Client: The target is a CENP-V/GFA domain-containing protein from Sistotremastrum: MSTPAAAEPASQTYKGHCHCGKFAYEFKHPSLDEYKAMTCNCSICSRKAYVHSKFLPVDDITFTSGSREELSKYIWKNGVVHHLFCPVDGCAVGAYVAPQNAMSINLNNVEDIDIAKVDKFMNNGKDS

The starting binder is a nanobody: QVQLQESGGGLVQAGGSLRLSCAASGRDSSVTTMGWFRQAPGKEREFVAAVNLKNGETYNADSVKGRFTISRDNAKNTVSLQMNSLKPEDTAVYYCAAAWLSSRSPGILYYWGQGTQVTVSS

This is the structural model for those sequences.
């Protein structure tokens, strides 16, 4: 083959922000053209309309405005999951999983992507 | 399916030590994390410590950092929590938990043990 095998997706830097701009952040992620993002039919994910990135260690996410600690949180699943959102405009930023110290980013907040074209699969979560 | 059984709880004086163990039985190759949560009377369950089963990295809640150490048997089916310098506020039911998180499915399922009581007297 004259071209390299695509053994792993190339990573690139993505930027996201809430609508009001109080929170802005950057993270490296495999190309969203080649990533199948998760949606979830559980009651909280449905209401927040998440399109989840892969779960990233929190230290791999850089806030350029605000900080993760300033986000509002809704604690769920016996302390396991914290749903993080902007206290000003309510934008769902992501889901933090405490025992893994990692979080997803809500891809609806990411700049310069066409979210309708991101390939998606539905995780069959249980109603709470 | 994974079943979790805690052991090692009990009564101890402040400043003392306890070692909790959690044995996992059954099979779920997608489990990526095991750890401990605790719940004191009238309080919400809170995270204590966890270990990543793939790379061995550990993470402790700030309230127990420096005092508690989570460890894993190389067989990957047993985790232990060494609790040193115990304080009365560590009194709680301690639950072992096992979970998975994959890049394909964030439907994190947590298997929970029945809990073991730790009581720290002053």
């Amino acid at each position: 083959m004259s071209t390299p095998a695509a053994a792993e997706p190339a990573s690139q830097t993505y930027k996201g922000h809430c609508h009001c701009g109080k929170f802005a952040y950057e993270f490296k992620h495999p190309s969203l053209d080649e990533y199948k993002a998760m949606t979830c039919n559980c009651s909280i994910c449905s209401r927040k309309a998440y399109v989840h990135s892969k779960f990233l260690p929190v230290d791999d996410i850089t806030f350029t405005s605000g900080s993760r600690e300033e986000l509002s949180k809704y604690i769920w699943k016996n302390g396991v999951v914290h749903h993080l959102f902007c206290p000003v405009d309510g934008c769902a930023v992501g889901a933090y999983v405490a025992p893994q110290n990692a979080m997803s980013i809500n891809l609806n907040n990411v700049e310069d992507i066409d979210i309708a074209k991101v390939d998606k699969f539905m995780n069959n979560g249980k109603d709470s | 399916q994974v079943q979790l059984q805690e052991s090692g709880g009990g009564l101890v004086q402040a400043g003392g030590s306890l070692r909790l163990s959690c044995a996992a039985s059954g099979r779920d190759s997608s489990v990526t994390t095991m750890g401990w949560f605790r719940q004191a009377p009238g309080k919400e369950r809170e995270f204590v410590a966890a270990v990543n089963l793939k790379n061995g990295e550990t993470y402790n809640a700030d309230s127990v950092k420096g005092r508690f150490t989570i460890s894993r048997d190389n067989a990957k089916n047993t985790v232990s929590l060494q609790m040193n310098s115990l304080k009365p506020e560590d009194t709680a039911v301690y639950y072992c938990a096992a979970a998975w998180l994959s890049s394909r499915s964030p439907g994190i399922l947590y298997y929970w043990g029945q809990g073991t009581q730790v009581t720290v007297s002053s």

Where do they meet?

Consultant: Numbering sequentially along each chain, the nanobody covers the target's Val97 to Asn101 and its Asn78 to Val80 loop, while CDR3 reaches target Met38, Phe55, Phe121 and Asn123. Every structure and outcome here is predicted, with no affinity measurement behind it. Each design is compared with the template, the best binder so far.

Client: Take CDR3 Leu101 to Pro, Ser103 to Ala, Arg104 to Lys and Ser105 to Gly. Respectively, these touch target Gln100, graze Tyr35, touch Phe121 and hydrogen-bond to Asn123. Worth it?

Consultant: Probably not; predicted binding falls sharply, with no reliable pose. Proline and glycine may unsettle the loop.

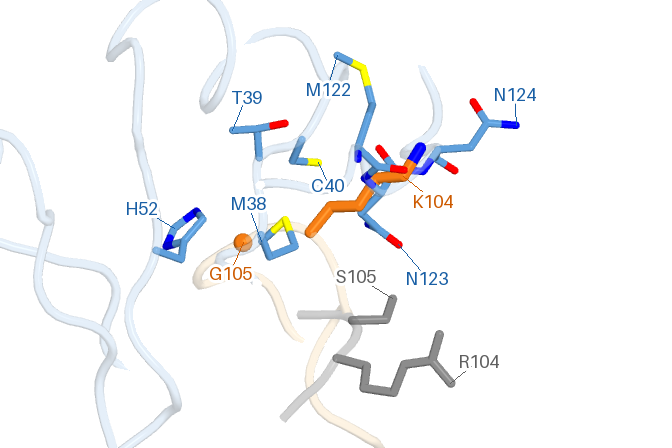
Arg104 to Lys and Ser105 to Gly near target Met38 and Asn123, with old side chains gray, new ones orange and target residues blue. Dashes in these pictures mark polar contacts in a single prediction; some don't hold up in repeat predictions, and the text doesn't count them.

Client: Is it predicted to bind better with Thr32 to Asp, Thr33 to Val, Glu57 to Trp and Ser105 to Tyr? Thr32 grazes target Gln100, Thr33 hydrogen-bonds to it, Glu57 is free, and Ser105 bonds to Asn123.

Consultant: Yes, the prediction is better, and this becomes the template. The pose shifts: Asp32 takes over hydrogen bonding to target Gln100, Val33 packs against Pro99 and Gln100, Trp57 against Asn101, and Tyr105 against Phe121. The added nonpolar surface plausibly helps.

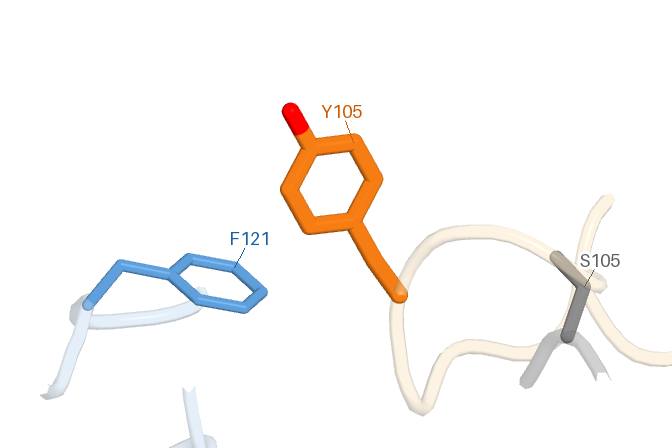
Ser105 to Tyr beside target Phe121.

Client: Do Ala50 to Val, Asn52 to Pro, Tyr59 to Phe and Leu101 to Gln improve or spoil modelled binding? Ala50, Asn52 and Tyr59 meet target Pro99, the latter two bonding to nearby backbone; Leu101 touches Phe55 and Gln100.

Consultant: They are predicted to spoil it badly, leaving no dependable pose. Removing both hydrogen-bonding side chains may contribute.

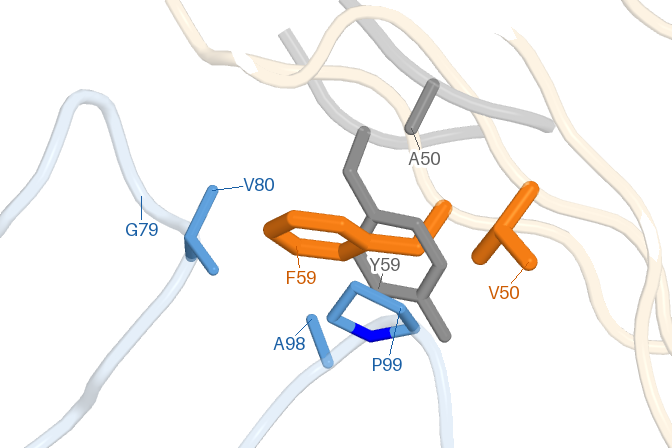
Tyr59 to Phe and Ala50 to Val near target Ala98 and Pro99.

Client: Are Ala50 to Val, Asn52 to Asp, Tyr59 to Glu and Gly107 to Tyr beneficial? The first three surround target Pro99; Gly107 brushes Phe55.

Consultant: No, strongly detrimental in the prediction, with the pose uncertain. Two carboxylates probably suit this nonpolar patch poorly.

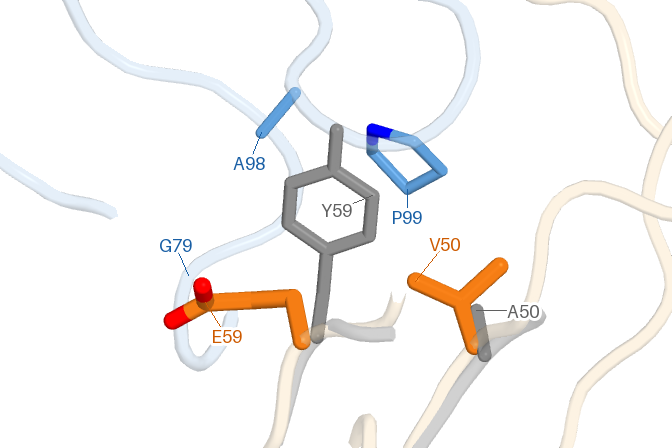
Tyr59 to Glu and Ala50 to Val near target Ala98 and Pro99.

Client: Is it worth trying Asp32 to Asn, Ala50 to Trp, Tyr59 to Leu and Tyr105 to Phe? Their main target partners are Gln100, Pro99, Ala98 and Phe121, respectively.

Consultant: Probably not; a large loss is predicted, and no convincing pose. Tryptophan may not fit where alanine meets target Pro99.

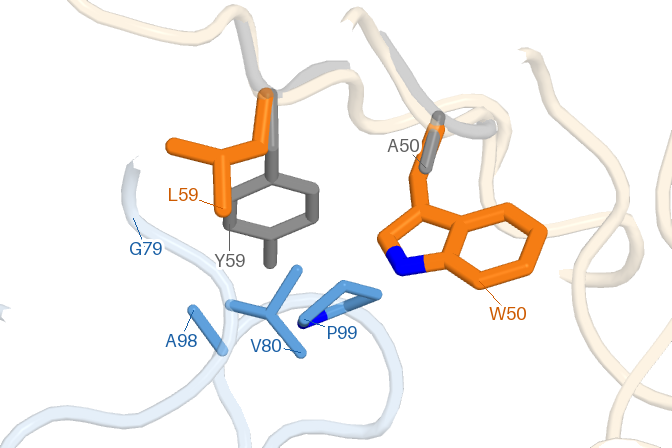
Tyr59 to Leu and Ala50 to Trp near target Val80 and Pro99.

Client: Is computed binding better with Ser102 to Asp and Ser103 to Asn? Neither CDR3 serine makes steady contact.

Consultant: No, it is predicted to be worse. Asn103 touches target Lys54 and bonds backbone to backbone with Phe55, which Asp102 grazes. But the pose shifts and binder Asp32 loses its bond to target Gln100, perhaps outweighing those gains.

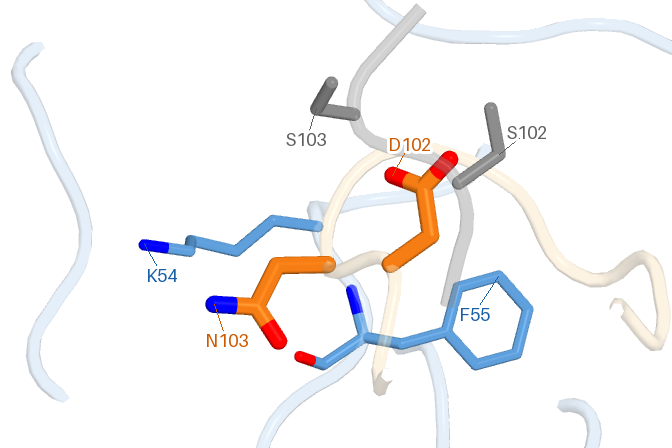
Ser103 to Asn and Ser102 to Asp beside target Lys54 and Phe55.

Client: Do Val33 to Thr, Met34 to Leu, Trp57 to Asp and Tyr105 to Gly help or hurt? Val33 touches target Pro99 and Gln100, Met34 nothing, Trp57 Asn101, and Tyr105 Phe121.

Consultant: They hurt predicted binding. In a shifted pose, Thr33 bonds to target Gln100, but both aromatic contacts vanish, probably costing more.

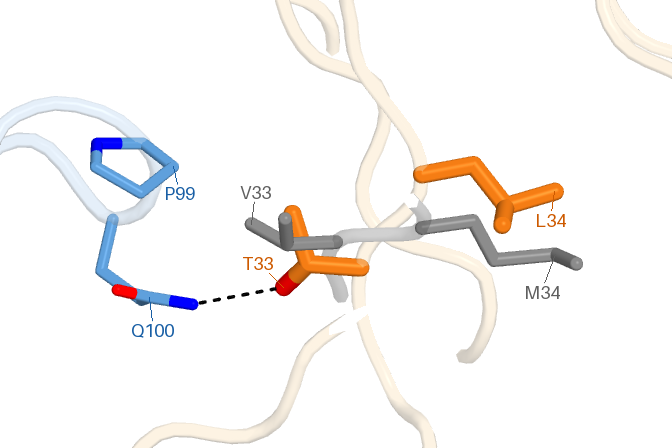
Val33 to Thr and Met34 to Leu near target Pro99 and Gln100.

Client: Can CDR3 Ala99 to Met and Pro106 to Leu be regarded as beneficial? Ala99 skims target Gln100; Pro106 rests on Met38 and Phe55.

Consultant: Yes, the prediction improves, making this the template. Leu106 only brushes target Met38 and Asn123, but Met99 reaches Pro99, and binder Leu101 and Ile108 gain target Val97 and Val80. Broader hydrophobic packing may outweigh binder Asn52's lost hydrogen bond.

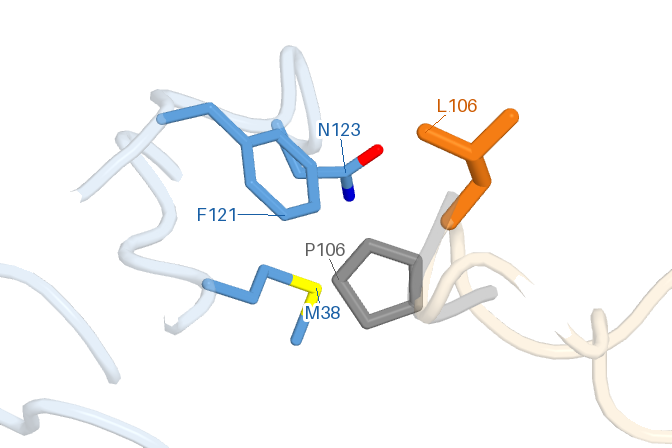
Pro106 to Leu near target Met38, Phe121 and Asn123.

Client: Are Arg104 to Lys, Tyr105 to Asn, Leu106 to Ala and Ile108 to Leu worthwhile? Arg104 grazes target Phe121, Tyr105 now touches Lys54, Leu106 brushes Met38, and Ile108 covers Val80 and Val97.

Consultant: Not for binding; no real change is expected, so the template stays. Ala106 settles on target Met38 and Phe55, and Leu108 on Gln100, perhaps offsetting the lost contacts.

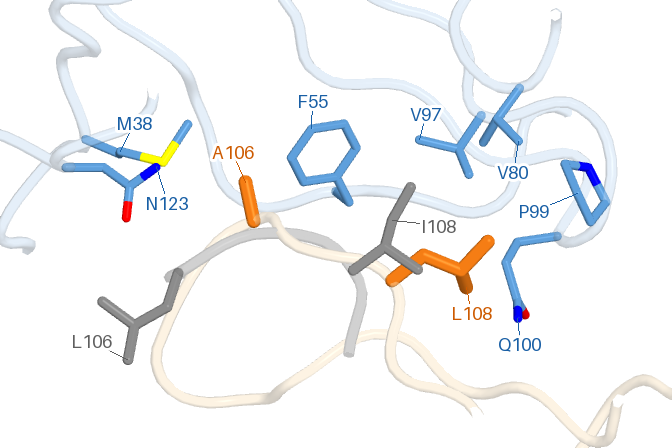
Ile108 to Leu and Leu106 to Ala near target Met38, Phe55 and Val97.

Client: Is it expected to bind better with Val33 to Ala, Tyr105 to Ser, Leu106 to Pro and Leu109 to Ala? Val33 touches target Pro99 and Gln100, Tyr105 Lys54, Leu106 barely Met38, and Leu109 nothing.

Consultant: No, far worse by prediction. Pro106 packs against target Met38, but Ala33 keeps only Pro99 and Ser105 has no partner. Smaller side chains probably leave gaps.

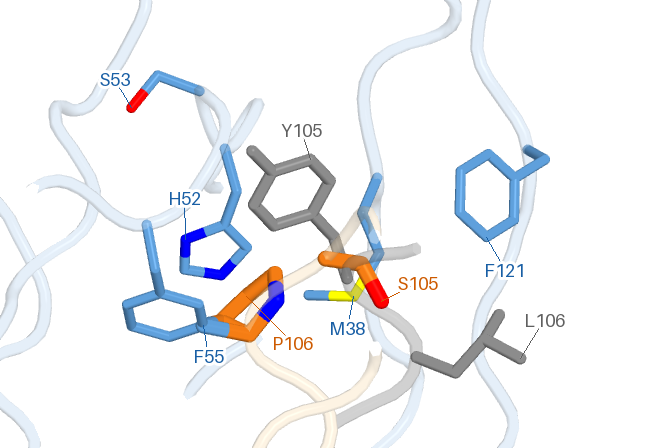
Leu106 to Pro and Tyr105 to Ser near target Met38 and Phe55.

Client: Do Asp32 to Gln, Tyr59 to Leu, Tyr105 to Asn and Leu106 to Gln improve or spoil things? Their target partners are Gln100, Ala98, Lys54 and, lightly, Met38.

Consultant: Predicted binding suffers greatly, with no trustworthy pose. Asn105 was tolerated in other company, so suspicion leans toward the remaining mutations.

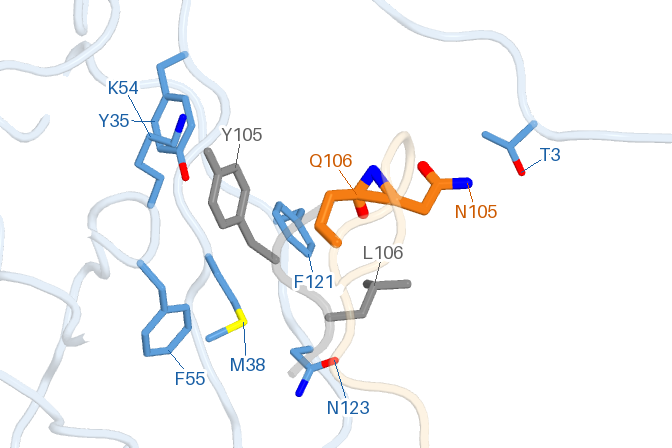
Leu106 to Gln and Tyr105 to Asn near target Met38 and Lys54.

Client: Is there a benefit in Val33 to Phe, Trp57 to His, Tyr105 to Phe and Ile108 to Trp? These meet target Pro99, Asn101, Lys54 and Val97, respectively.

Consultant: No, they are predicted to be very detrimental, and the pose is unresolved. Large rings at binder positions 33 and 108 may crowd the interface.

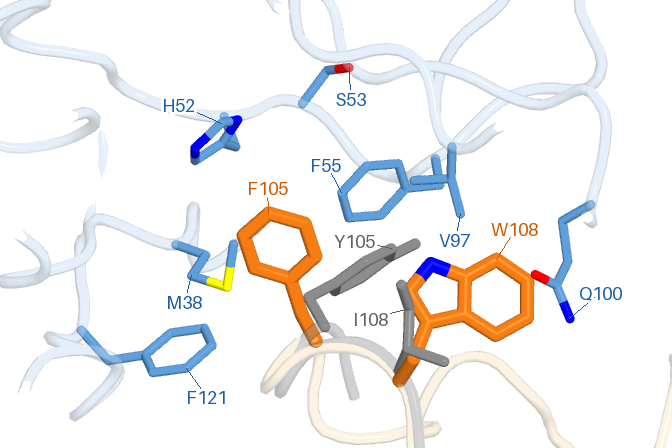
Tyr105 to Phe and Ile108 to Trp near target Phe55 and Val97.

Client: Leu101 to Thr with Tyr105 to Gly: worth it? Leu101 spans target Phe55, Val97 and Gln100; Tyr105 touches Lys54.

Consultant: Probably not; a steep fall is predicted. Thr101 keeps only target Gln100, and Gly105 merely skims Met38 and Phe55. Threonine seems too short and polar for this hydrophobic patch, though glycine may share the blame.

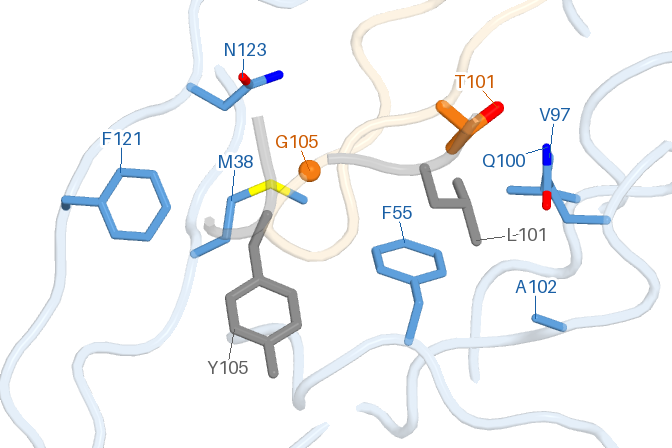
Leu101 to Thr and Tyr105 to Gly near target Phe55, Val97 and Gln100.

Client: Is predicted binding better with Asp32 to Thr, Trp57 to Tyr, Tyr105 to Ser and Leu106 to Pro? They currently meet target Gln100, Asn101, Lys54 and, faintly, Met38.

Consultant: No, the model says worse. The pose shifts and, of the four, only Pro106 holds a contact, with target Met38. Losing the other three probably explains it.

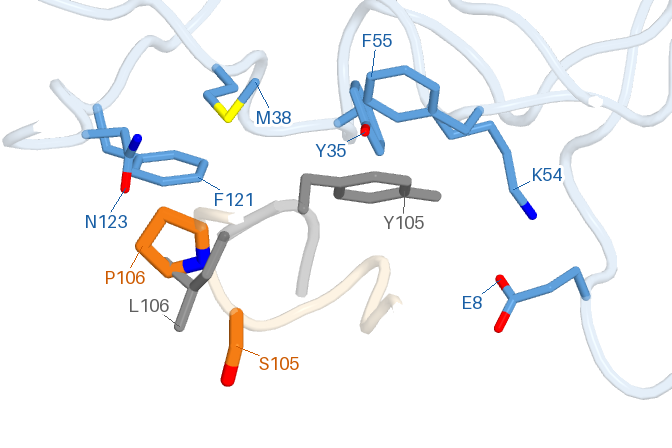
Leu106 to Pro and Tyr105 to Ser near target Met38 and Lys54.

Client: Do Ser30 to Arg, Leu53 to Ile, Ser103 to Asn and Leu109 to Gly help or hurt? None has a steady target partner.

Consultant: They help predicted binding, giving a new template. Only Asn103 gains a contact, hydrogen-bonding to target Phe55's backbone. That may steady CDR3, though it appeared in a weaker design too, and the others could act indirectly.

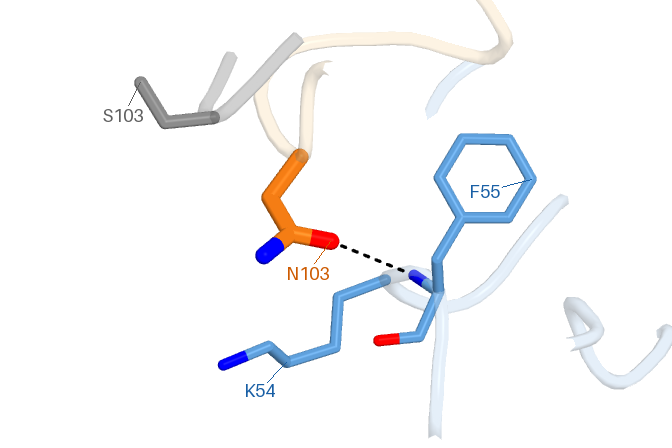
Ser103 to Asn beside target Lys54 and Phe55.

Client: Are Ala50 to Leu, Trp57 to Leu, Asn103 to Ser and Tyr110 to Thr beneficial? Their target partners are Pro99, Asn101, Phe55 and, lightly, Asn78 and Val80.

Consultant: No, heavily detrimental as modelled, without a credible pose. Enlarging binder Ala50 again suggests crowding, though it never changes alone.

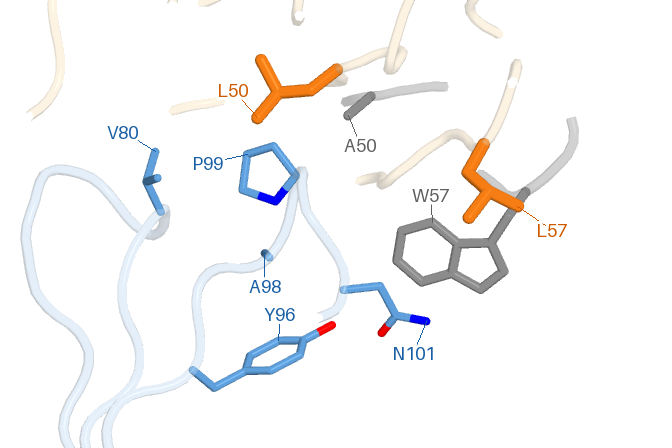
Trp57 to Leu and Ala50 to Leu near target Pro99 and Asn101.

Client: Are Ser29 to Asp, Lys54 to Tyr, Ser102 to Asp and Asn103 to Ser worth making? The first two are free; Ser102 grazes target Phe55 and Asn103 bonds to its backbone.

Consultant: Probably, yes. A gain is predicted, and they are kept. Ser103 bonds backbone to backbone with target Phe55, and binder Leu106 gains target Val81. The other three make no steady contact, so contacts explain this only partly.

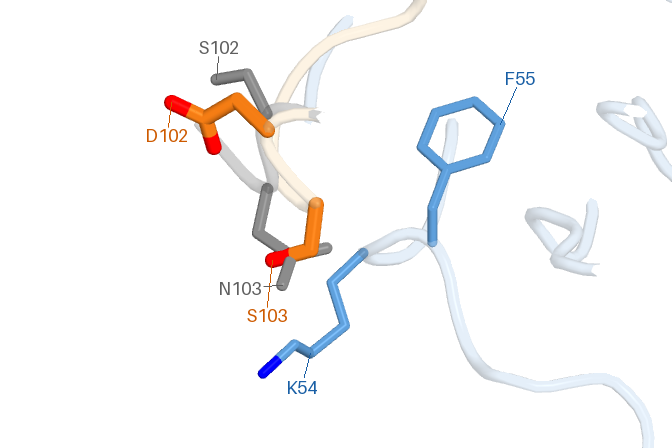
Asn103 to Ser and Ser102 to Asp beside target Lys54 and Phe55.

Client: Which design is best overall?

Consultant: That last one, with a confidently modelled interface and far better predicted binding than the start: QVQLQESGGGLVQAGGSLRLSCAASGRDDRVDVMGWFRQAPGKEREFVAAVNIYNGWTYNADSVKGRFTISRDNAKNTVSLQMNSLKPEDTAVYYCAAMWLDSRYLGIGYYWGQGTQVTVSS

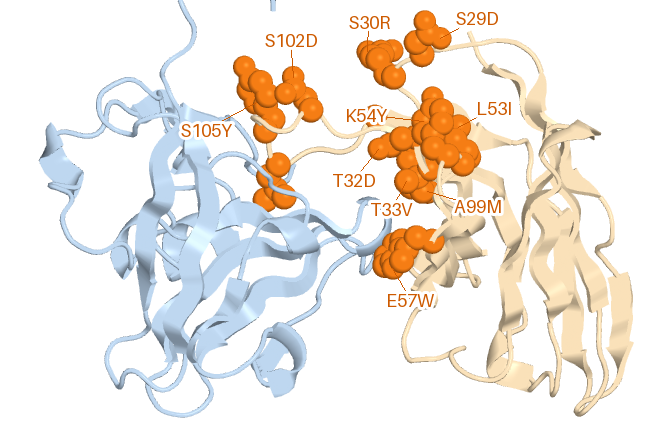
The final complex, target pale blue and binder pale orange, with side chains that differ from the start as orange spheres.

Client: What does this target want from a binder?

Consultant: The predictions favor nonpolar packing around target Pro99, from binder Val33, Phe47, Met99 and a small Ala50. They favor aliphatic Leu101 and Ile108 over the target's Phe55, Val97 and Val80 patch, and aromatic Trp57 and Tyr59 against target Asn101 and Ala98. Polar links complete the interface: binder Asp32 to target Gln100, the backbone at binder 103 to target Phe55, and a salt bridge from binder Asp62 to target Lys73. Binder Tyr105 and Leu106 cover target Met38, though one combination replaces both without predicted loss.

Avoid enlarging binder Ala50, putting big rings at 33 or 108, or replacing Asp32, Trp57, Tyr59 or Leu101. These mutations all come in groups, so the predictions judge combinations more firmly than any single residue.